Minibinder design against hydrogenase maturation factor HypA

The target is hydrogenase maturation factor HypA from Chlorobiaceae.

Target sequence: MHEMSIAMSVVEAVVDKAREEGGGKITGIDLVVGRLAGVEVESLKFCFGAAARGTLAEGAELVIEEPEGRGRCEACGAEFPVTSFYAKCSACGQFRVKIESGRELAVRSFTIE

Starting binder sequence: VKKRKEFPFSMEVVIMLQAFAELIKKYAKDLKKLEDIVEIFKVNLDEEEREFFREFEEEILKDFSEEQRKIIRKLFD

Predicted complex (target, then binder):
Amino acid sequence: MHEMSIAMSVVEAVVDKAREEGGGKITGIDLVVGRLAGVEVESLKFCFGAAARGTLAEGAELVIEEPEGRGRCEACGAEFPVTSFYAKCSACGQFRVKIESGRELAVRSFTIE
Amino acid sequence: VKKRKEFPFSMEVVIMLQAFAELIKKYAKDLKKLEDIVEIFKVNLDEEEREFFREFEEEILKDFSEEQRKIIRKLFD
Repeated sequence: MHEMSIAMSVVEAVVDKAREEGGGKITGIDLVVGRLAGVEVESLKFCFGAAARGTLAEGAELVIEEPEGRGRCEACGAEFPVTSFYAKCSACGQFRVKIESGRELAVRSFTIE
Repeated sequence: VKKRKEFPFSMEVVIMLQAFAELIKKYAKDLKKLEDIVEIFKVNLDEEEREFFREFEEEILKDFSEEQRKIIRKLFD
């Protein structure tokens, strides 16, 4: 996923939602970007600045939470950190690993003033 | 006034689709690893996400042999 494409999607989504709420200047955006999402957070911040120019979101403060990747084996119940969707259980070796965190890419909230 | 809003366009499922596509291309020549990748995604996709993937089935499969496609299509079982 290219960070500029993500930034443009976030801006469009937040601006559209702000208009549904009666408009207003968007001054802050809280994002959740899991470590498994394959997103370079500093690149995303840079792209956001460019994508937001000329929109209601121009100059908004971008606050990004970055949950670590964690998985749980559905075969044996072991929990462990993961760095890839292609992960096997370190305890039993099976690929029945449920990703419990780290796959997020969402707007948690934003502020209109 | 601060307002909390859900993300109106799910980028999570798009990221998962991209990860799936990259992984099956990376491990295309190892049929056992293809099966493992499919099993992982079966565990991690809900019904709505699987339906989203199904809309891209032809694009996902376009560069694969029939043997590889049989394995990958198991995602949709």

Every structure described here, and every gain, loss or tie in binding, is computed rather than measured.

Step 1 makes the change E49V in helix 3 of the starting binder, which is the initial reference. Per the model, binding moves neither up nor down. Binder Glu49 forms a salt bridge with target Arg103, while valine finds no lasting partner. Elsewhere, binder Lys33 gains contact with target Tyr86, and the backbone of binder Val43 loses a hydrogen bond to target Lys98. The salt bridge appears dispensable, perhaps because binder Glu12 also pairs with that arginine. A tie leaves the reference as it is, so Glu49 stays.

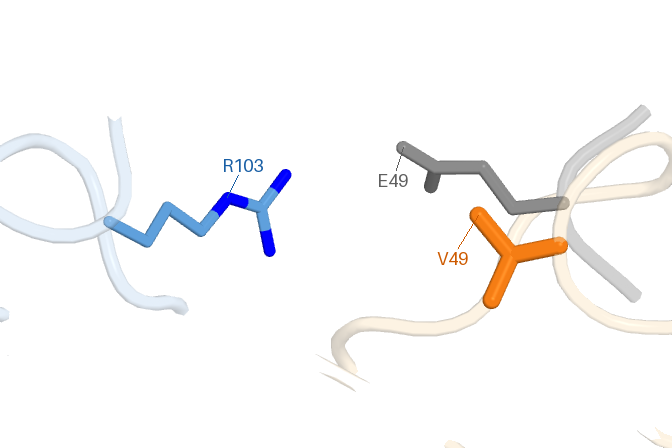
E49V near target Arg103, with the old side chain in gray, the new one in orange and the target in blue. Only one of the repeated predictions is pictured each time, with dashes for its possible hydrogen bonds; the text counts only contacts that most of the models share.

Step 2 tries I40R in binder helix 2. In simulations of the complex, this variant binds far less favorably than the reference. Ile40 rests against the rings of target Tyr86 and Phe95. The arginine variant cannot be placed reliably on the target, so its contacts are unknown. A plausible reading is that this aromatic patch cannot accommodate such a long, positively charged side chain. The change is dropped.

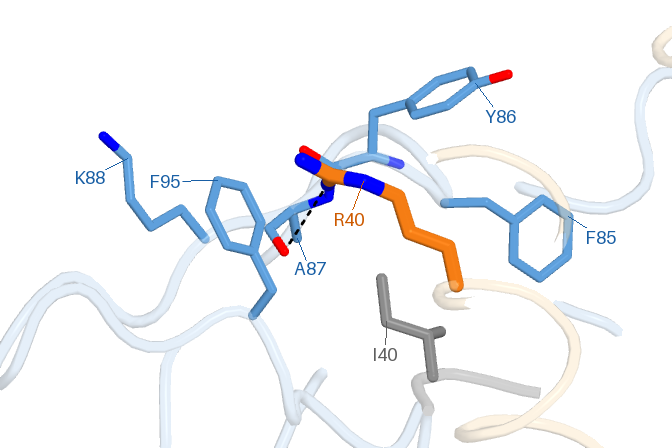
I40R with target Phe85, Tyr86, Ala87, Lys88 and Phe95.

Step 3 puts A19R into binder helix 1. Its predicted affinity, set against the reference, comes out even. Ala19 touches target Phe85, and arginine keeps that contact while reaching the backbone of target Ala37 with a hydrogen bond. Binder Lys33 again meets target Tyr86. There seems to be room for a long side chain here, though the new bond may only repay the cost of ordering it and stripping away its water. Ala19 stays.

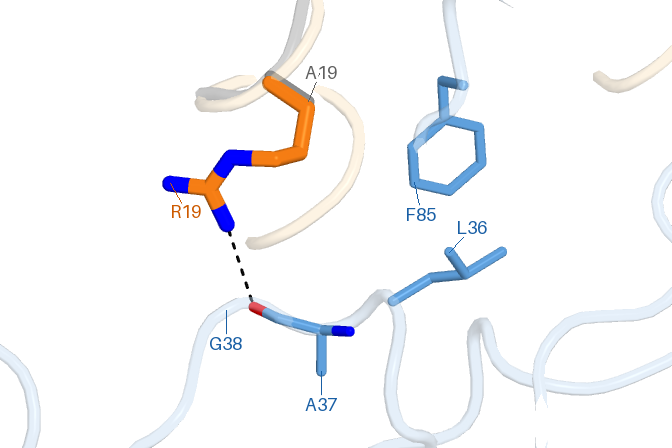
A19R with target Leu36, Ala37, Gly38 and Phe85.

Step 4 makes R4L in the binder's strand. Interaction with the target is expected to be unaffected. Arg4 lies against target Ser109, whereas leucine only grazes target Asp30, Ser109, Phe110 and Thr111. Since the looser contact carries no apparent cost, this side chain probably contributes little. The reference keeps Arg4.

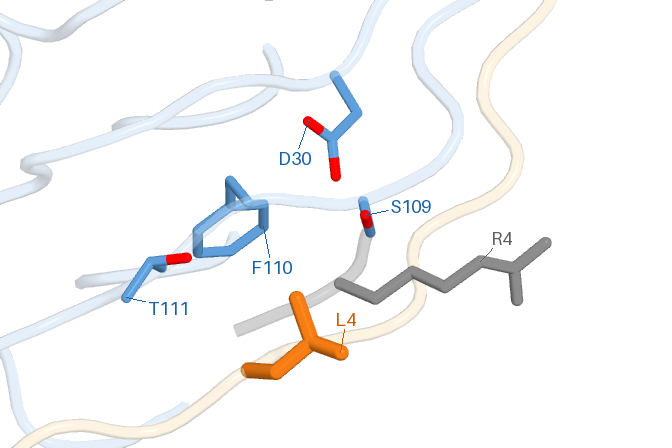
R4L, with the old binder laid onto the new pose, beside target Asp30, Ser109, Phe110 and Thr111.

Step 5 tries D36N in binder helix 2. Modelled binding moves upward relative to the reference. Asp36 contacts target Phe95, and asparagine holds that contact while also packing against target Tyr86 and hydrogen bonding to it. A neutral amide likely suits these aromatic neighbors better than a carboxylate, which is costly to shield from water. Binder Lys33 also picks up target Tyr86, but that contact came without benefit in steps 1 and 3. The D36N variant becomes the reference.

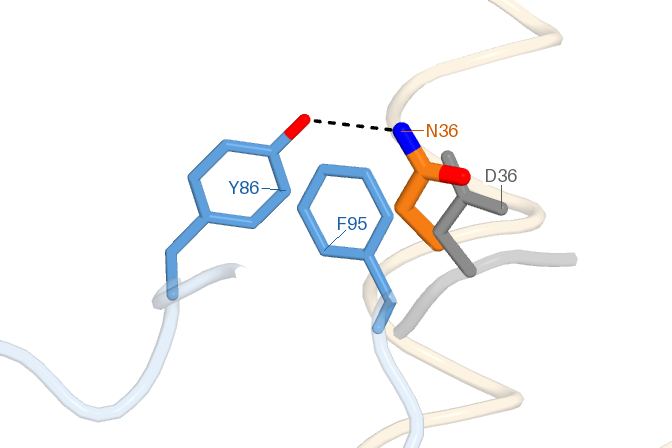
D36N with target Tyr86 and Phe95.

Step 6 makes F9Y in the binder's strand. The simulated variant binds about as favorably as the reference. Either ring sits against target Ala13 and Val107, and the backbone hydrogen bond to Val107 persists. The added hydroxyl finds no new partner, which may be why it makes no difference. Phe9 stays.

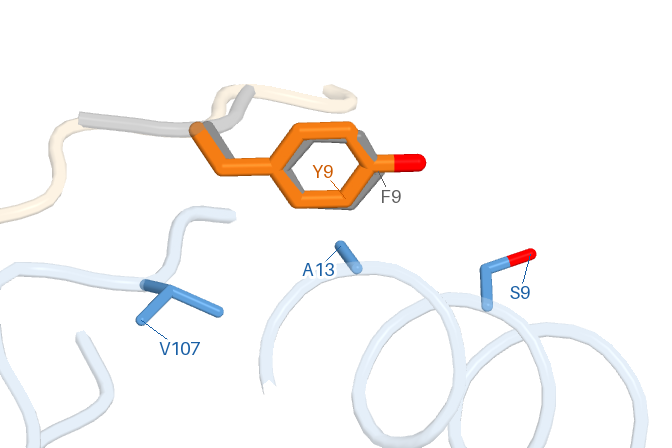
F9Y with target Ser9, Ala13 and Val107.

Step 7 tries P8H, one position earlier in the strand. Its computed affinity comes out ahead of the reference. Proline and histidine both only brush target Val107 and Arg108, so their own contacts do not explain the gain. Elsewhere, binder Phe9 gains contact with target Ser9, while binder Val14 and Gln18 lose their contacts with target Met1, including the glutamine's hydrogen bond. Proline restricts the backbone and lacks an amide hydrogen, so replacing it may let the strand settle better along the target. The new reference carries D36N and P8H.

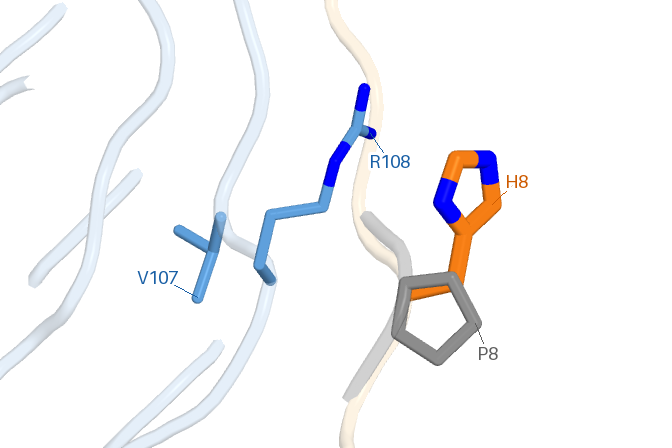
P8H with target Val107 and Arg108.

Step 8 repeats F9Y, now next to binder His8. The prediction is that interaction with the target is unchanged. Tyrosine reproduces the phenylalanine's packing against target Ser9, Ala13 and Val107, along with its backbone bond to Val107. In both backgrounds the hydroxyl seems to be accepted without being used, and Phe9 is retained.

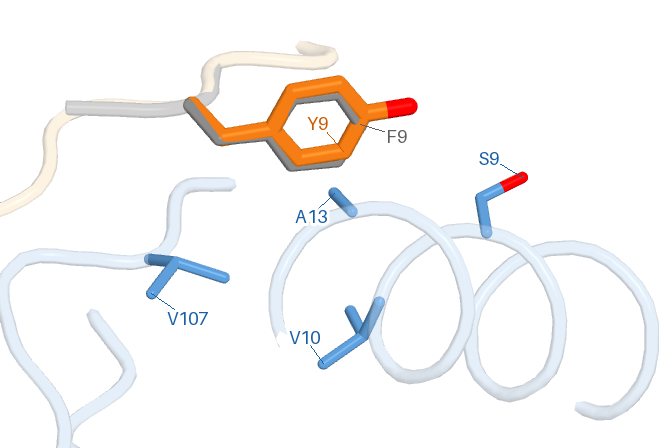
F9Y with target Ser9, Val10, Ala13 and Val107.

Step 9 puts L23H into binder helix 1. According to the model, binding holds level with the reference. Leu23 spans target Phe85 and Tyr86, while histidine touches only Phe85. Binder Ile37 gains contact with target Phe85, and binder Glu39 loses contact with target Phe95. These shifts may roughly cancel, allowing a more polar ring beside the aromatic patch. Leu23 stays.

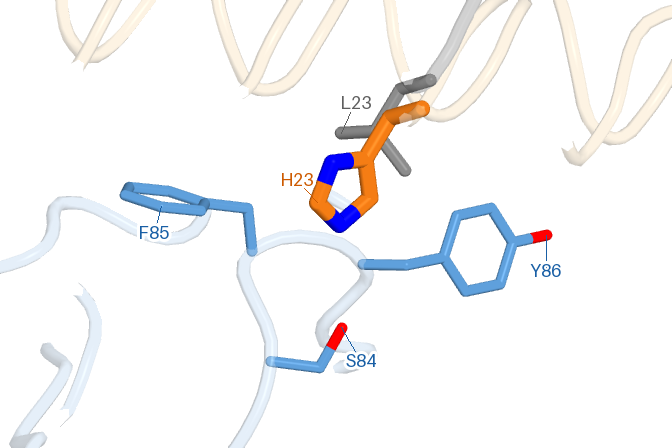
L23H with target Ser84, Phe85 and Tyr86.

Step 10 makes I15L, also in helix 1. In the simulated complex, the variant binds about as well as the reference. Both isomers nestle against target Ala37 and Leu105, which suggests that this spot accepts a hydrophobic side chain of this size wherever it branches. The reference keeps Ile15.

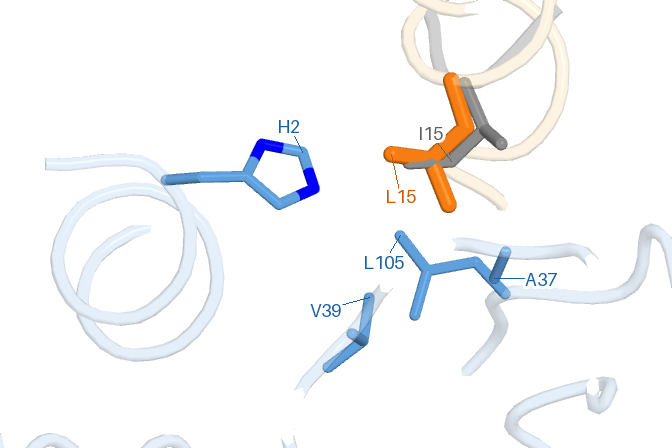
I15L with target His2, Ala37, Val39 and Leu105.

Step 11 tries K5V in the binder's strand. Its predicted affinity comes out even with the reference. Lys5 forms a salt bridge with target Glu21, lies against target Phe110 and Ile112, and pairs with the backbone of Phe110. Valine gives up the salt bridge, keeps the rest, and packs against target Lys17 and Glu21. Meanwhile binder Lys3 takes over the pairing with target Glu21, so a neighboring charge may be masking the loss. Lys5 stays.

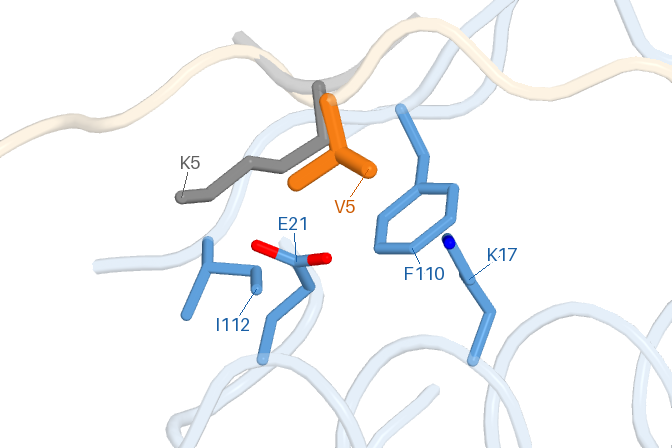
K5V with target Lys17, Glu21, Phe110 and Ile112.

Step 12 puts E39Q into binder helix 2. Interaction with the target is expected to be neither favored nor disfavored. Glutamate and glutamine both lie against target Phe95 and Arg96. Glu39 makes no salt bridge with that arginine, so its shape probably matters more than its charge. Unlike D36N, this swap of an acid for an amide adds no contact, and it is not carried forward.

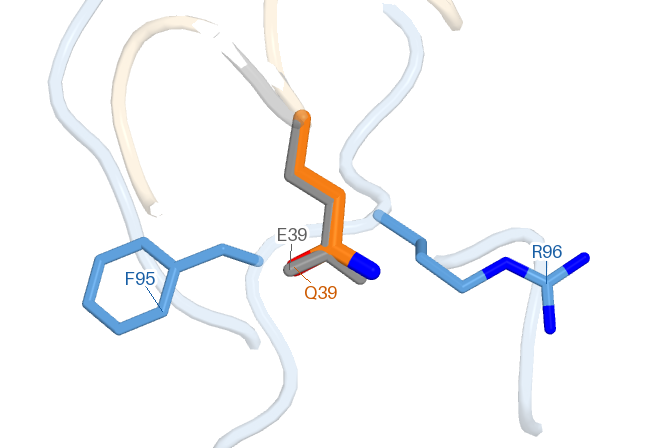
E39Q with target Phe95 and Arg96.

Step 13 makes F7L in the binder's strand. Computed binding moves neither up nor down from the reference. Phe7 fits between a target helix, at Ala13, Val14 and Lys17, and a target strand, at Val107 and Phe110. Leucine reaches the same residues and keeps the backbone hydrogen bond to target Arg108. Hydrophobic bulk seems sufficient here, with or without a ring. Phe7 stays.

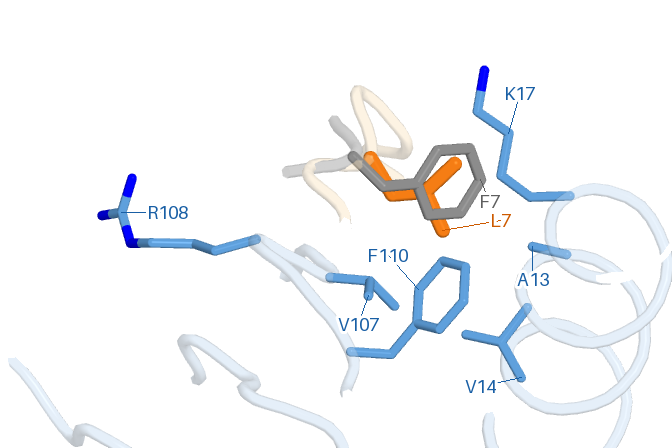
F7L with target Ala13, Val14, Lys17, Val107, Arg108 and Phe110.

Step 14 tries H8Y in the same strand. In simulation, the variant binds about as favorably as the reference. Where His8 only skims target Val107 and Arg108, tyrosine packs against target Ala106 and Arg108, although binder Phe7 loses contact with target Val107. The tie fits the idea that the earlier gain came from removing proline more than from anything particular to histidine. His8 is retained.

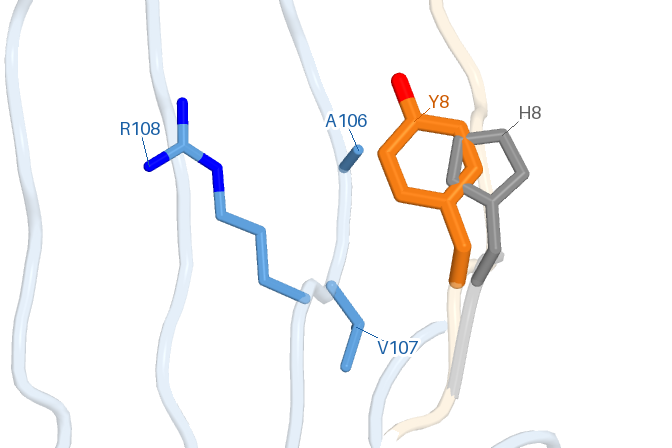
H8Y with target Ala106, Val107 and Arg108.

Step 15 puts I40N into binder helix 2. Its modelled affinity comes out level with the reference. In this background Ile40 contacts target Phe85, Tyr86 and Phe95. Asparagine keeps the latter two and hydrogen bonds to the backbone of target Ala87 and Phe95. Binder Asn36 loses its hydrogen bond to target Tyr86, and binder Val43 trades target Lys98 for Val97. The new bonds may offset these losses, which suggests that arginine's trouble here is size or charge rather than polarity as such. Ile40 stays.

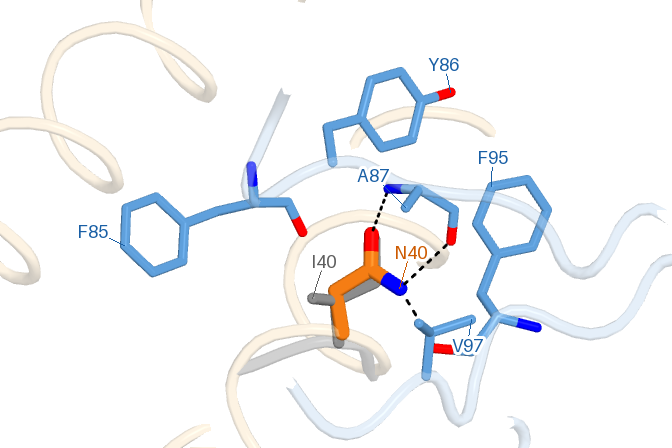
I40N with target Phe85, Tyr86, Ala87, Phe95 and Val97.

Step 16 makes K3R near the start of the binder's strand. Interaction with the target is predicted to be unaffected. Both residues hold target Ile112 through a hydrogen bond between backbones, which an exchange of one basic side chain for another is unlikely to disturb. The reference keeps Lys3.

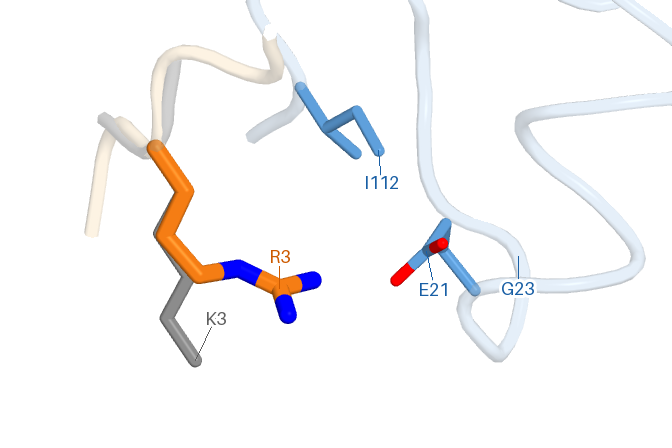
K3R with target Glu21, Gly23 and Ile112.

Step 17 tries Q18R in binder helix 1. Per the model, binding stays about where the reference has it. Gln18 makes only glancing contact with target His2, while arginine lies against it and forms a hydrogen bond. As with A19R, the cost of pinning down a long, flexible side chain may cancel the added bond. Gln18 stays.

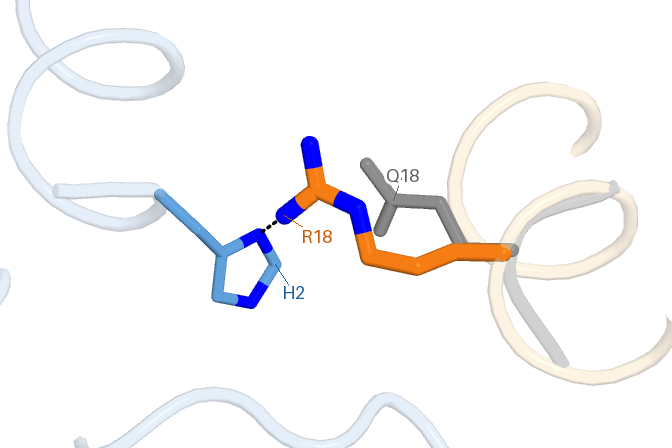
Q18R with target His2.

The best design overall is the reference set in step 7. It carries D36N and P8H and is predicted to bind far better than the starting binder.

Final binder sequence: VKKRKEFHFSMEVVIMLQAFAELIKKYAKDLKKLENIVEIFKVNLDEEEREFFREFEEEILKDFSEEQRKIIRKLFD

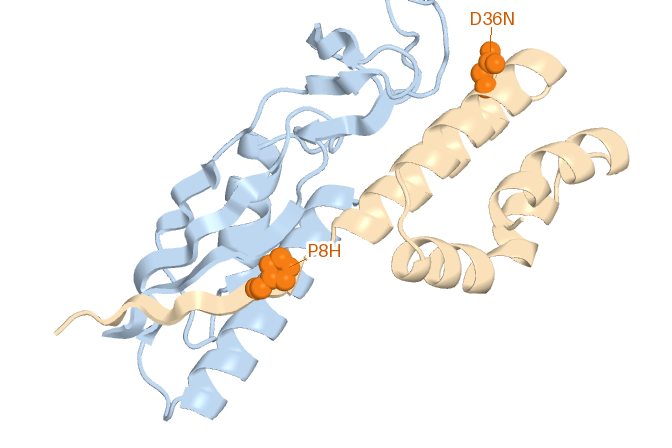
The whole final complex, with the target in pale blue, the binder in pale orange and the side chains changed by D36N and P8H as orange spheres.

The predictions favor a binder that holds HypA with both a strand and a pair of helices. Along the strand, binder positions 3, 5, 7 and 9, followed by Met11 in the adjoining loop, pair with the target backbone from Ile112 to Leu105. Hydrophobic side chains suit the positions facing the target helix: phenylalanine or leucine at 7, and phenylalanine or tyrosine at 9. Position 5 takes lysine or valine, at least with another lysine nearby to meet target Glu21. Position 8 does better with histidine than with proline, and tyrosine serves about as well as histidine.

On the helices, the predictions favor uncharged side chains at binder positions 36 and 40, against the aromatic patch of target Phe85, Tyr86 and Phe95. Asparagine suits 36, while 40 takes isoleucine or an asparagine that can bond to the target backbone. Leucine or histidine fits at 23, and isoleucine or leucine at 15. Binder Met16, Tyr27, Ile37 and Phe41 also cover the patch, binder Asn44 bonds to the backbone of target Val97 and Ile99, and binder Glu12 pairs with target Arg103, but none of these is tested by a change.

What the predictions disfavor is arginine at binder position 40, aspartate at 36 and proline at 8. Extra hydrogen bonds from arginines at 18 or 19 bring no predicted gain, and the charges at 4, 39 and 49 can each be removed at little predicted cost.